The binder covered a mostly helical surface of a PIN domain protein from Mobiluncus, where a small hydrophobic patch lay among acidic, basic and polar side chains, with an arginine-rich loop at one end. All structures and binding changes described here were computed, not measured.

Target sequence: MKYLLDTNIFIESKNRYYGFDIAPGFWEWLNRAMTNGDINSIKNVYDELMNGNDKNLLTWIDSRKGFFLDIDENTLKYVKDLSTWAGDQHYKQHAINTFRQSADLFLVAYAKAHGFVVVTLEKPEPNRKRRIKIPEACQHLKVKYCNTFDMMRSLKAKLIL

Starting minibinder, 88 residues: NDDPPADRGLSPAEKERLNKRLDRRFLRLVAKKLLRAMERAAKDPFADQKEVRKLKRQIMKIEKDGDAYAYKMIDKVLRYLKKLKAKQ

Predicted starting complex, target first:
């Protein structure tokens, strides 16, 4: 099973759950899983991360740029589907615009086109009008999603240096 | 106020300008990916170069012509690429 990480997986893993100083085994495991082809992300996520201010995370990400895949033309039919779907819901216009500019739309579209499970810490909020979240986009395209812990269990992670 | 924090305090005219700028960025990304796909297709020995040039010109109008045109061009380019692949 192949996994596609959202932007916040990297940020929250470093800042909250698996700090480089506390849990280096997580980052070594993640590197191995990426090398084995079990885990990827997309270039849109890479671009969002590089706009951040966390120098240590940026250094780790930059040396692994090759695991951030470029969207292709086959992804674009699902980009169209998600963009149309977002406009047809009862979301506020700024939520629609933010979604269309974010990596989130392209991440879910890529996952559909290429058979990935989306990895996110987001929880469904079906009644929220101010933000289009990854779970709602995944449910629309029938893309499976899970959190970091579910991914680690599925891949039988052992956080050993 | 249900507006995102980033546009809080903007006038209606300022919100419209921001929304138009964001729409153009989205359209530009779509056009870029379609253009790259047509550039790859141009290298295929079965590609009709006249049709490739025509589709490239149409793709270049996406940013100006808006969402509905962009969606038509996604479908048109994907249909052409499917046809080209079938000739292998």
């Amino acid at each position: 099973m192949k996994y596609l990480l959202d932007t916040n997986i990297f940020i929250e893993s470093k800042n909250r759950y698996y700090g480089f100083d506390i849990a280096p085994g997580f980052w070594e495991w993640l590197n191995r899983a990426m090398t084995n082809g079990d885990i990827n992300s997309i270039k849109n996520v890479y671009d969002e991360l590089m706009n951040g201010n966390d120098k240590n995370l940026l250094t780790w990400i930059d040396s692994r740029k090759g695991f951030f895949l470029d969207i292709d033309e086959n992804t674009l039919k699902y980009v169209k589907d998600l963009s149309t779907w977002a406009g047809d819901q009862h979301y506020k216009q700024h939520a629609i615009n933010t979604f269309r500019q974010s990596a989130d739309l392209f991440l879910v579209a890529y996952a559909k086109a290429h058979g990935f499970v989306v990895v996110t810490l987001e929880k469904p909020e079906p009644n929220r009008k101010r933000r289009i979240k990854i779970p709602e986009a995944c449910q629309h395209l029938k893309v499976k999603y899970c959190n970091t812990f579910d991914m680690m269990r599925s891949l039988k992670a052992k956080l050993i240096l | 106020n249900d507006d995102p924090p980033a546009d809080r305090g903007l006038s209606p005219a300022e919100k419209e300008r921001l929304n138009k700028r964001l729409d153009r960025r989205f359209l530009r990304l779509v056009a870029k990916k379609l253009l790259r796909a047509m550039e790859r297709a141009a290298k295929d020995p079965f590609a009709d170069q006249k049709e490739v040039r025509k589709l490239k010109r149409q793709i270049m109008k996406i940013e100006k012509d808006g969402d509905a045109y962009a969606y038509k061009m996604i479908d048109k380019v994907l249909r052409y690429l499917k046809k080209l692949k079938a000739k292998q």

The binder's first and third helices lay against the target's hydrophobic L76, V79 and F106, with salt bridges to target D70, E73, K80 and R100 around them. Its N-terminal loop reached across to target H94 and R130. Each mutant was made from the best design so far, called the parent sequence, and compared with it.

After D23H, in the first helix, predicted binding was reduced. The aspartate had formed a salt bridge with target R100, whereas the histidine only grazed R100 and N97. Small contacts came and went elsewhere, but the lost charge pair seemed the likeliest cost in this setting, and the parent sequence kept D23.

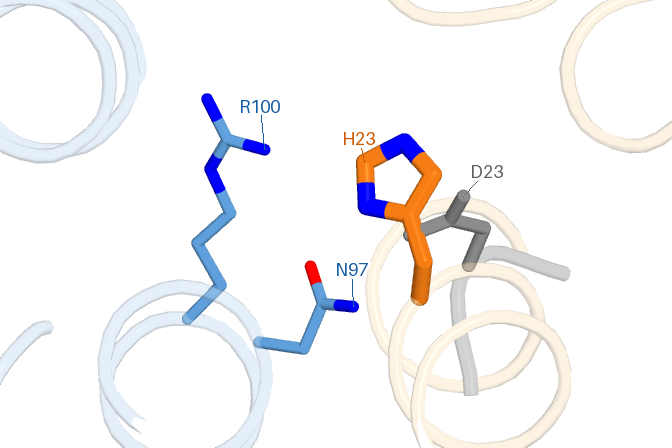
D23H is shown beside target N97 and R100, with the old side chain in gray, the new one in orange and the target's residues in blue. Throughout, dashed lines are the polar contacts of just the one model drawn; the description keeps to bonds found in a majority of the models.

Following L78F, in the third helix, modelled binding fell sharply. The leucine had rested against target E73 and K77, whose side chains offer a nonpolar stretch beneath their charged tips. The mutant could not be placed reliably on the target, perhaps because a rigid ring fitted that surface poorly.

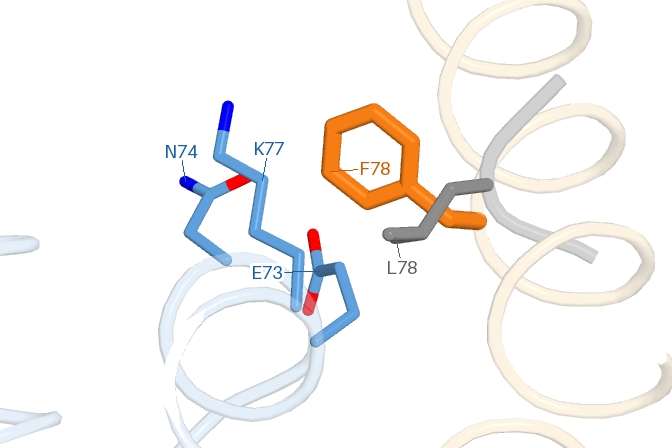
L78F is shown with target E73, N74 and K77.

The computed outcome for I74Y, also in the third helix, was a large loss against the parent sequence. The isoleucine had made a hydrophobic contact with target L76. No dependable arrangement emerged for the tyrosine mutant, so crowding by the larger side chain was only an inference.

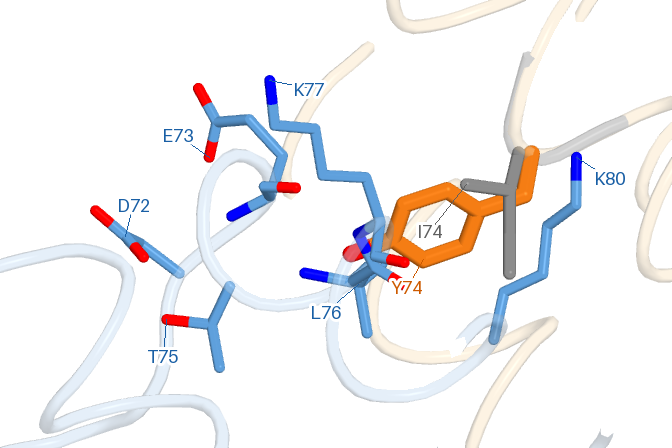
I74Y is overlaid on the parent's pose, among target D72, E73, T75, L76, K77 and K80.

Carrying I74W instead, the binder was predicted to be severely impaired. The tryptophan hydrogen-bonded to the backbone of target L76 and leaned on V79 and K80, but binder K33 and L34 both lost their packing against L76. Taken with the tyrosine result, this suggested that a big aromatic here disturbed the fit around L76, even when it found contacts of its own.

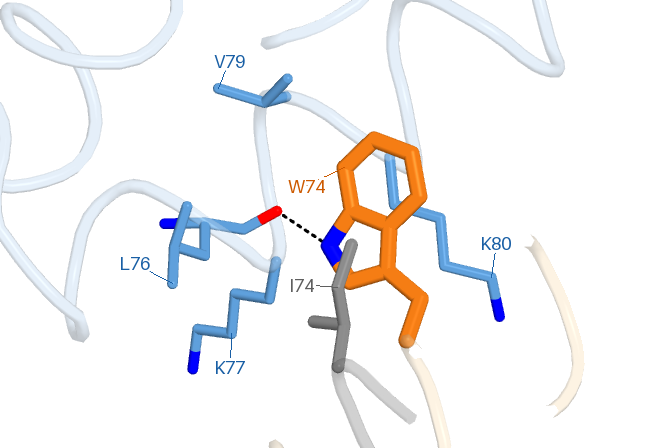
I74W is shown with target L76, K77, V79 and K80.

In modelled binding, the D75Y mutant was far weaker than the parent sequence. This third-helix aspartate had paired with target K80, and tyrosine replaced its charge with a bulky neutral ring. The resulting complex was too uncertain for any new contacts to be read.

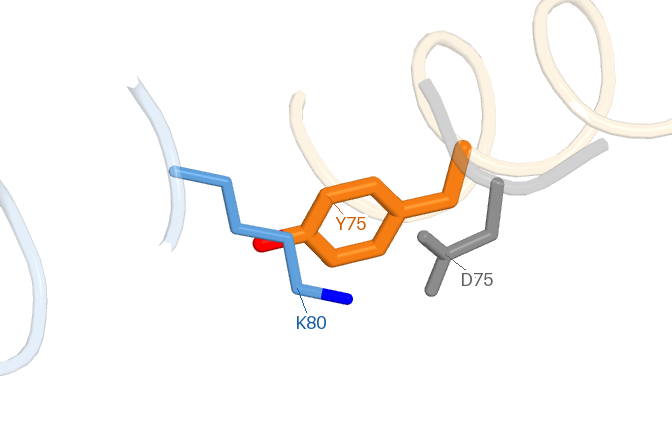
D75Y is superimposed on the parent's pose beside target K80.

Incorporating D75Q was expected to reduce affinity greatly. Glutamine is polar and much closer to aspartate in size, yet it too left the binder without a well-defined position. Both replacements removed the negative charge, which pointed to the salt bridge with target K80 as the feature that mattered.

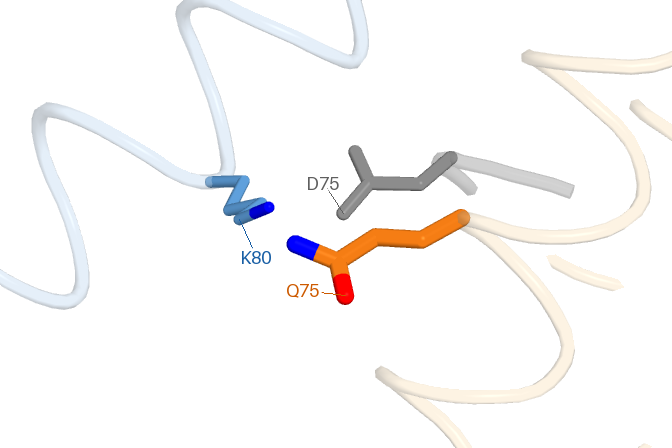
D75Q is overlaid on the parent's pose next to target K80.

Predicted binding after L78K was much reduced. No trustworthy geometry was obtained to show whether the lysine could pair with target E73, and its charge may have been unwelcome beside K77. With both a ring and a charged chain faring badly, the site appeared to prefer a medium-sized aliphatic residue.

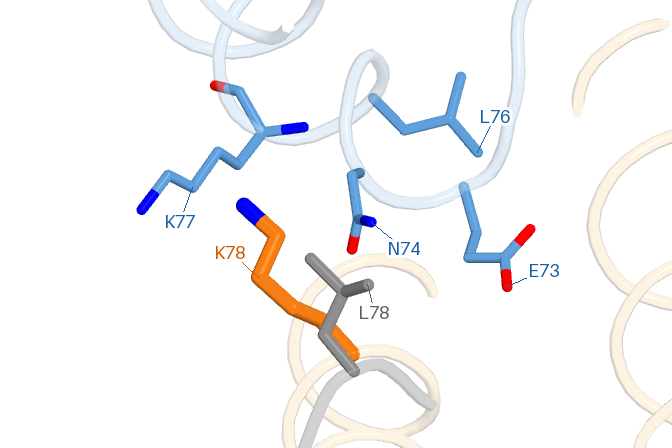
L78K is laid onto the parent's pose with target E73, N74, L76 and K77.

Following R40K, in the first helix, computed binding was essentially unaltered. The arginine had formed a salt bridge with target E73, which the shorter lysine hardly reached. That bridge therefore seemed to contribute little, and with nothing gained, R40 stayed.

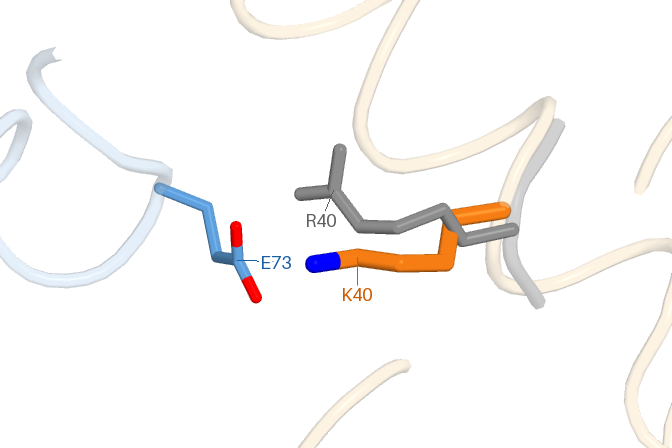
R40K is shown beside target E73.

For L34F, in the first helix, the predicted result was a heavy loss. The leucine had shared target L76 with binder I74, and the mutant had no convincing placement on the target. As at position 74, an aromatic ring was probably too much for a closely fitted aliphatic cluster.

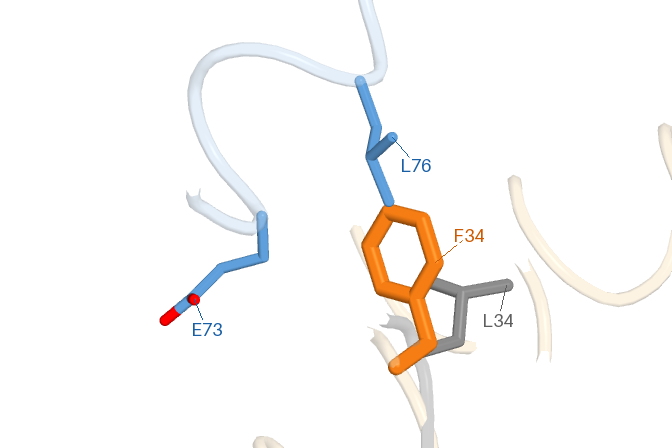
L34F is superimposed on the parent's pose near target E73 and L76.

With R25L in its first helix, the binder was greatly impaired in modelled binding. The arginine had only brushed target Q101, so its contacts did not explain the size of the effect, and the mutant complex was too poorly defined to help. The starting design remained the parent sequence.

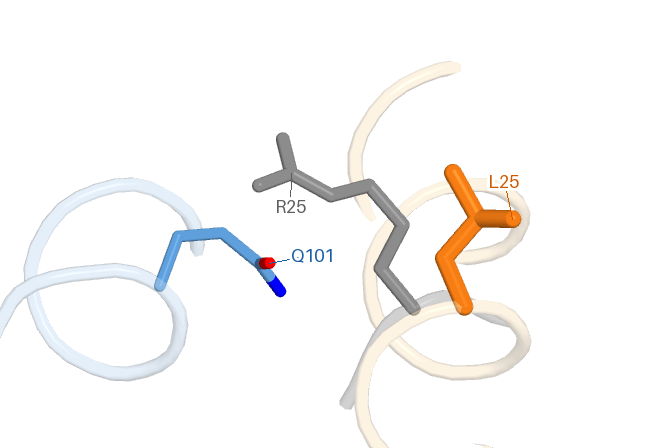
R25L is overlaid on the parent's pose beside target Q101.

In predicted binding, the D7F mutant was improved. In the N-terminal loop, the aspartate had both touched and hydrogen-bonded to target H94, and phenylalanine kept the packing, as suits a ring beside a histidine. Binder D3 now supplied a hydrogen bond to H94, while P4 settled against target T98 and D2 against R128, although binder F26 lost contact with target F106. The gain plausibly came from a better-seated loop as a whole, and D7F was carried forward.

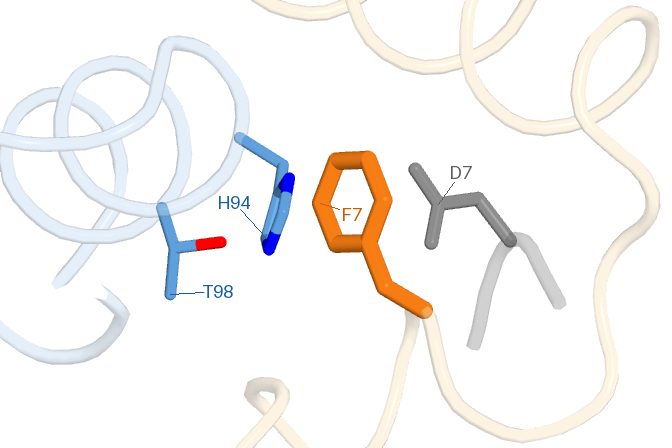
D7F is shown with target H94 and T98.

Incorporating D23H into this new parent sequence was predicted to boost affinity. Here D23 no longer formed its salt bridge and merely skimmed target N97 and R100, so there was less to lose than in the starting design. The histidine made only glancing contact with N97, but a close approach between the positive charges of binder K15 and target R130 disappeared. The benefit may thus have been indirect, and the same substitution had changed sign with its background. H23 joined F7 in the parent sequence.

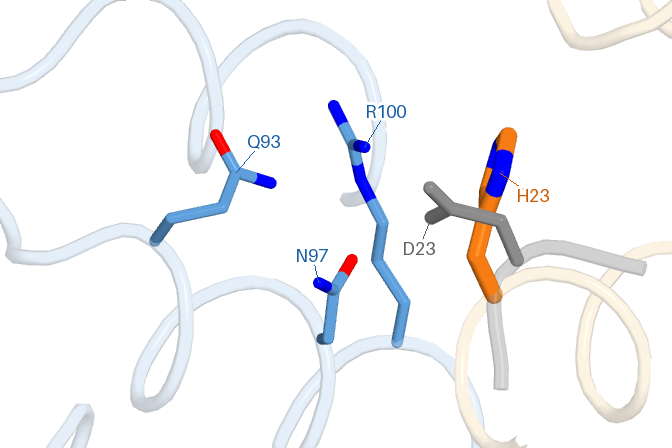
D23H is shown with target Q93, N97 and R100.

After K33Y, in the first helix, computed binding improved. The lysine had formed a salt bridge with target D70 while lying along I71 and L76. Tyrosine gave up the bridge but kept that packing, extended it to target F106 and hydrogen-bonded to N44. A ring with a polar tip apparently suited this border of the hydrophobic patch better than a charge did, and K33Y was retained.

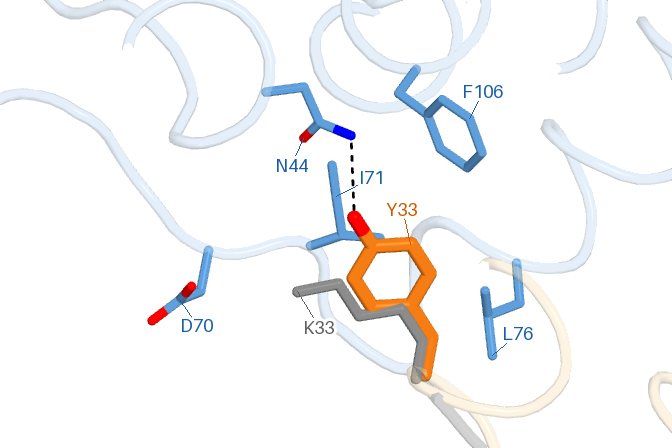
K33Y is shown among target N44, D70, I71, L76 and F106.

Following R25K, predicted binding was about the same. In the current parent sequence, R25 lay against target Q101 and hydrogen-bonded to it, and lysine did both as well. Set beside the earlier leucine result, this suggested a preference for a long, basic side chain, though the backgrounds differed. The arginine was kept.

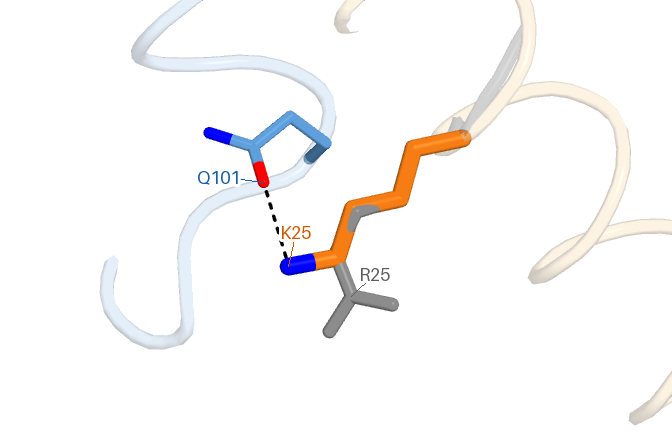
R25K is shown beside target Q101.

The modelled outcome for N19M, in the first helix, was a wash. The asparagine had contacted target H94 and hydrogen-bonded to N97. Methionine lay across Q93 and H94, with a backbone hydrogen bond to N97, while binder D2 lost a salt bridge to target R128. These changes may have offset one another, and the substitution was not adopted.

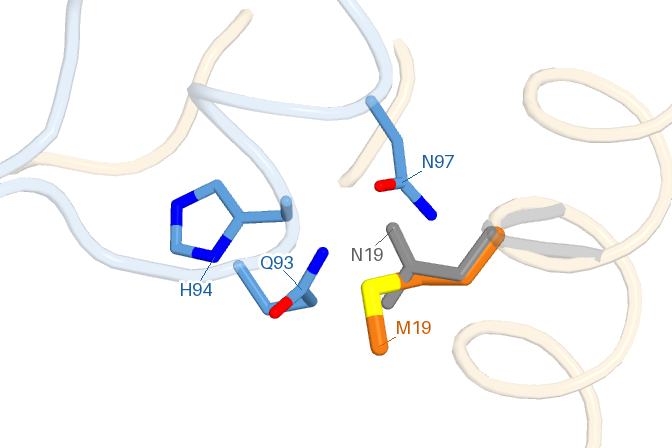
N19M is shown with target Q93, H94 and N97.

Carrying R40E, the binder was about level with the parent sequence in computed binding. Reversing the charge abolished the salt bridge with target E73, and the glutamate found no lasting partner. This agreed with R40K in suggesting that the bridge was dispensable, perhaps because the side chain could turn into solvent. R40 again stayed.

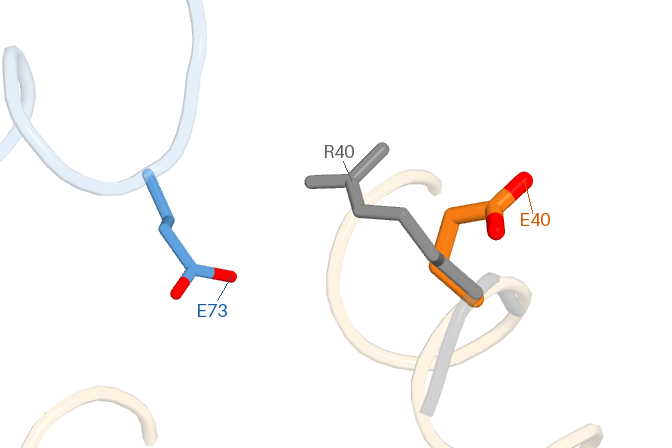
R40E is shown next to target E73.

As for predicted binding, the P5Y mutant was effectively unchanged. This loop proline had scarcely reached target R131, and the tyrosine made no persistent contact. Binder R8 moved away from the like charge of R131, but binder R36 lost its salt bridge to target D70, possibly an even trade. The parent sequence kept P5.

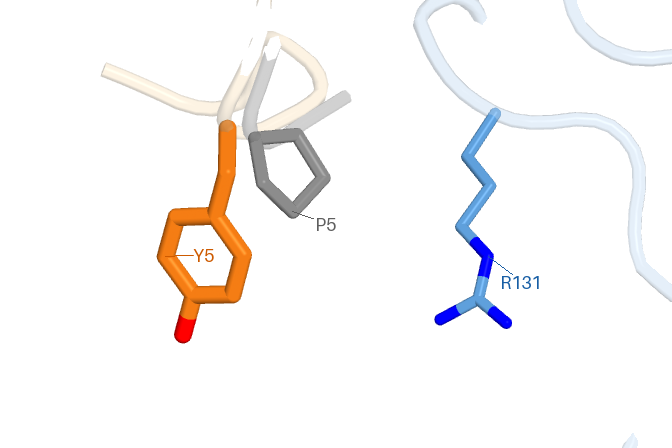
P5Y is shown near target R131.

Incorporating P4I was not expected to alter affinity appreciably. From the N-terminal loop, the proline had nestled against target H94, T98 and R131. Isoleucine held on to H94 and T98 and exchanged R131 for A95, and binder R8 again drew away from R131. Either nonpolar side chain seemed adequate, so P4 remained.

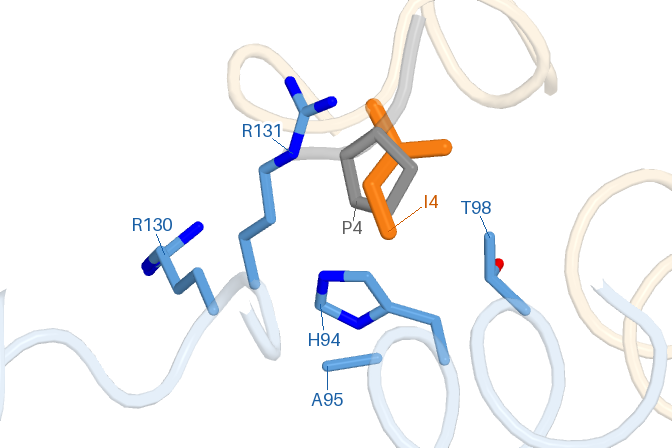
P4I is shown with target H94, A95, T98, R130 and R131.

The best design overall carried D7F, D23H and K33Y. Its predicted binding was far better than that of the starting design, and its interface was modelled with confidence.

Final sequence: NDDPPAFRGLSPAEKERLNKRLHRRFLRLVAKYLLRAMERAAKDPFADQKEVRKLKRQIMKIEKDGDAYAYKMIDKVLRYLKKLKAKQ

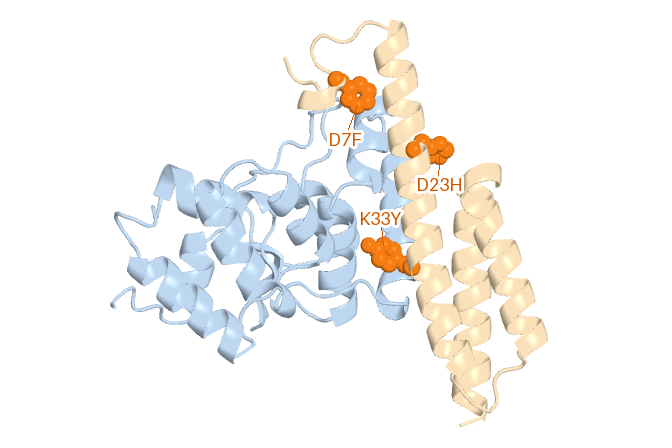
The whole final complex is shown with the target in pale blue, the binder in pale orange and the side chains introduced by D7F, D23H and K33Y as orange spheres.

Taken together, the predictions favored a binder that surrounded target L76 and its neighbors with aliphatic side chains of modest size, namely L34, I74 and L78. Every aromatic tried at those positions was strongly disfavored, as was lysine at 78. Rings were better placed elsewhere, with binder Y33 spanning target I71, L76 and F106 while bonding to N44, and binder F7 meeting target H94. Binder F26 also lay across target V79, S83, R100 and Q101, although it was never varied.

Among the charged positions, the predictions favored keeping an acid at binder 75, opposite target K80, and arginine or lysine at binder 25, beside target Q101. The neutral replacements tried there were the ones to avoid. Histidine was preferred at binder 23 only with F7 present, when the aspartate was no longer paired with target R100. Binder positions 4, 5, 19 and 40 tolerated the substitutions tried without benefiting from them. In the models, this target was best served by a snug aliphatic core, an intact charge pair at its K80, and aromatic side chains against its H94 and at the rim of its hydrophobic patch.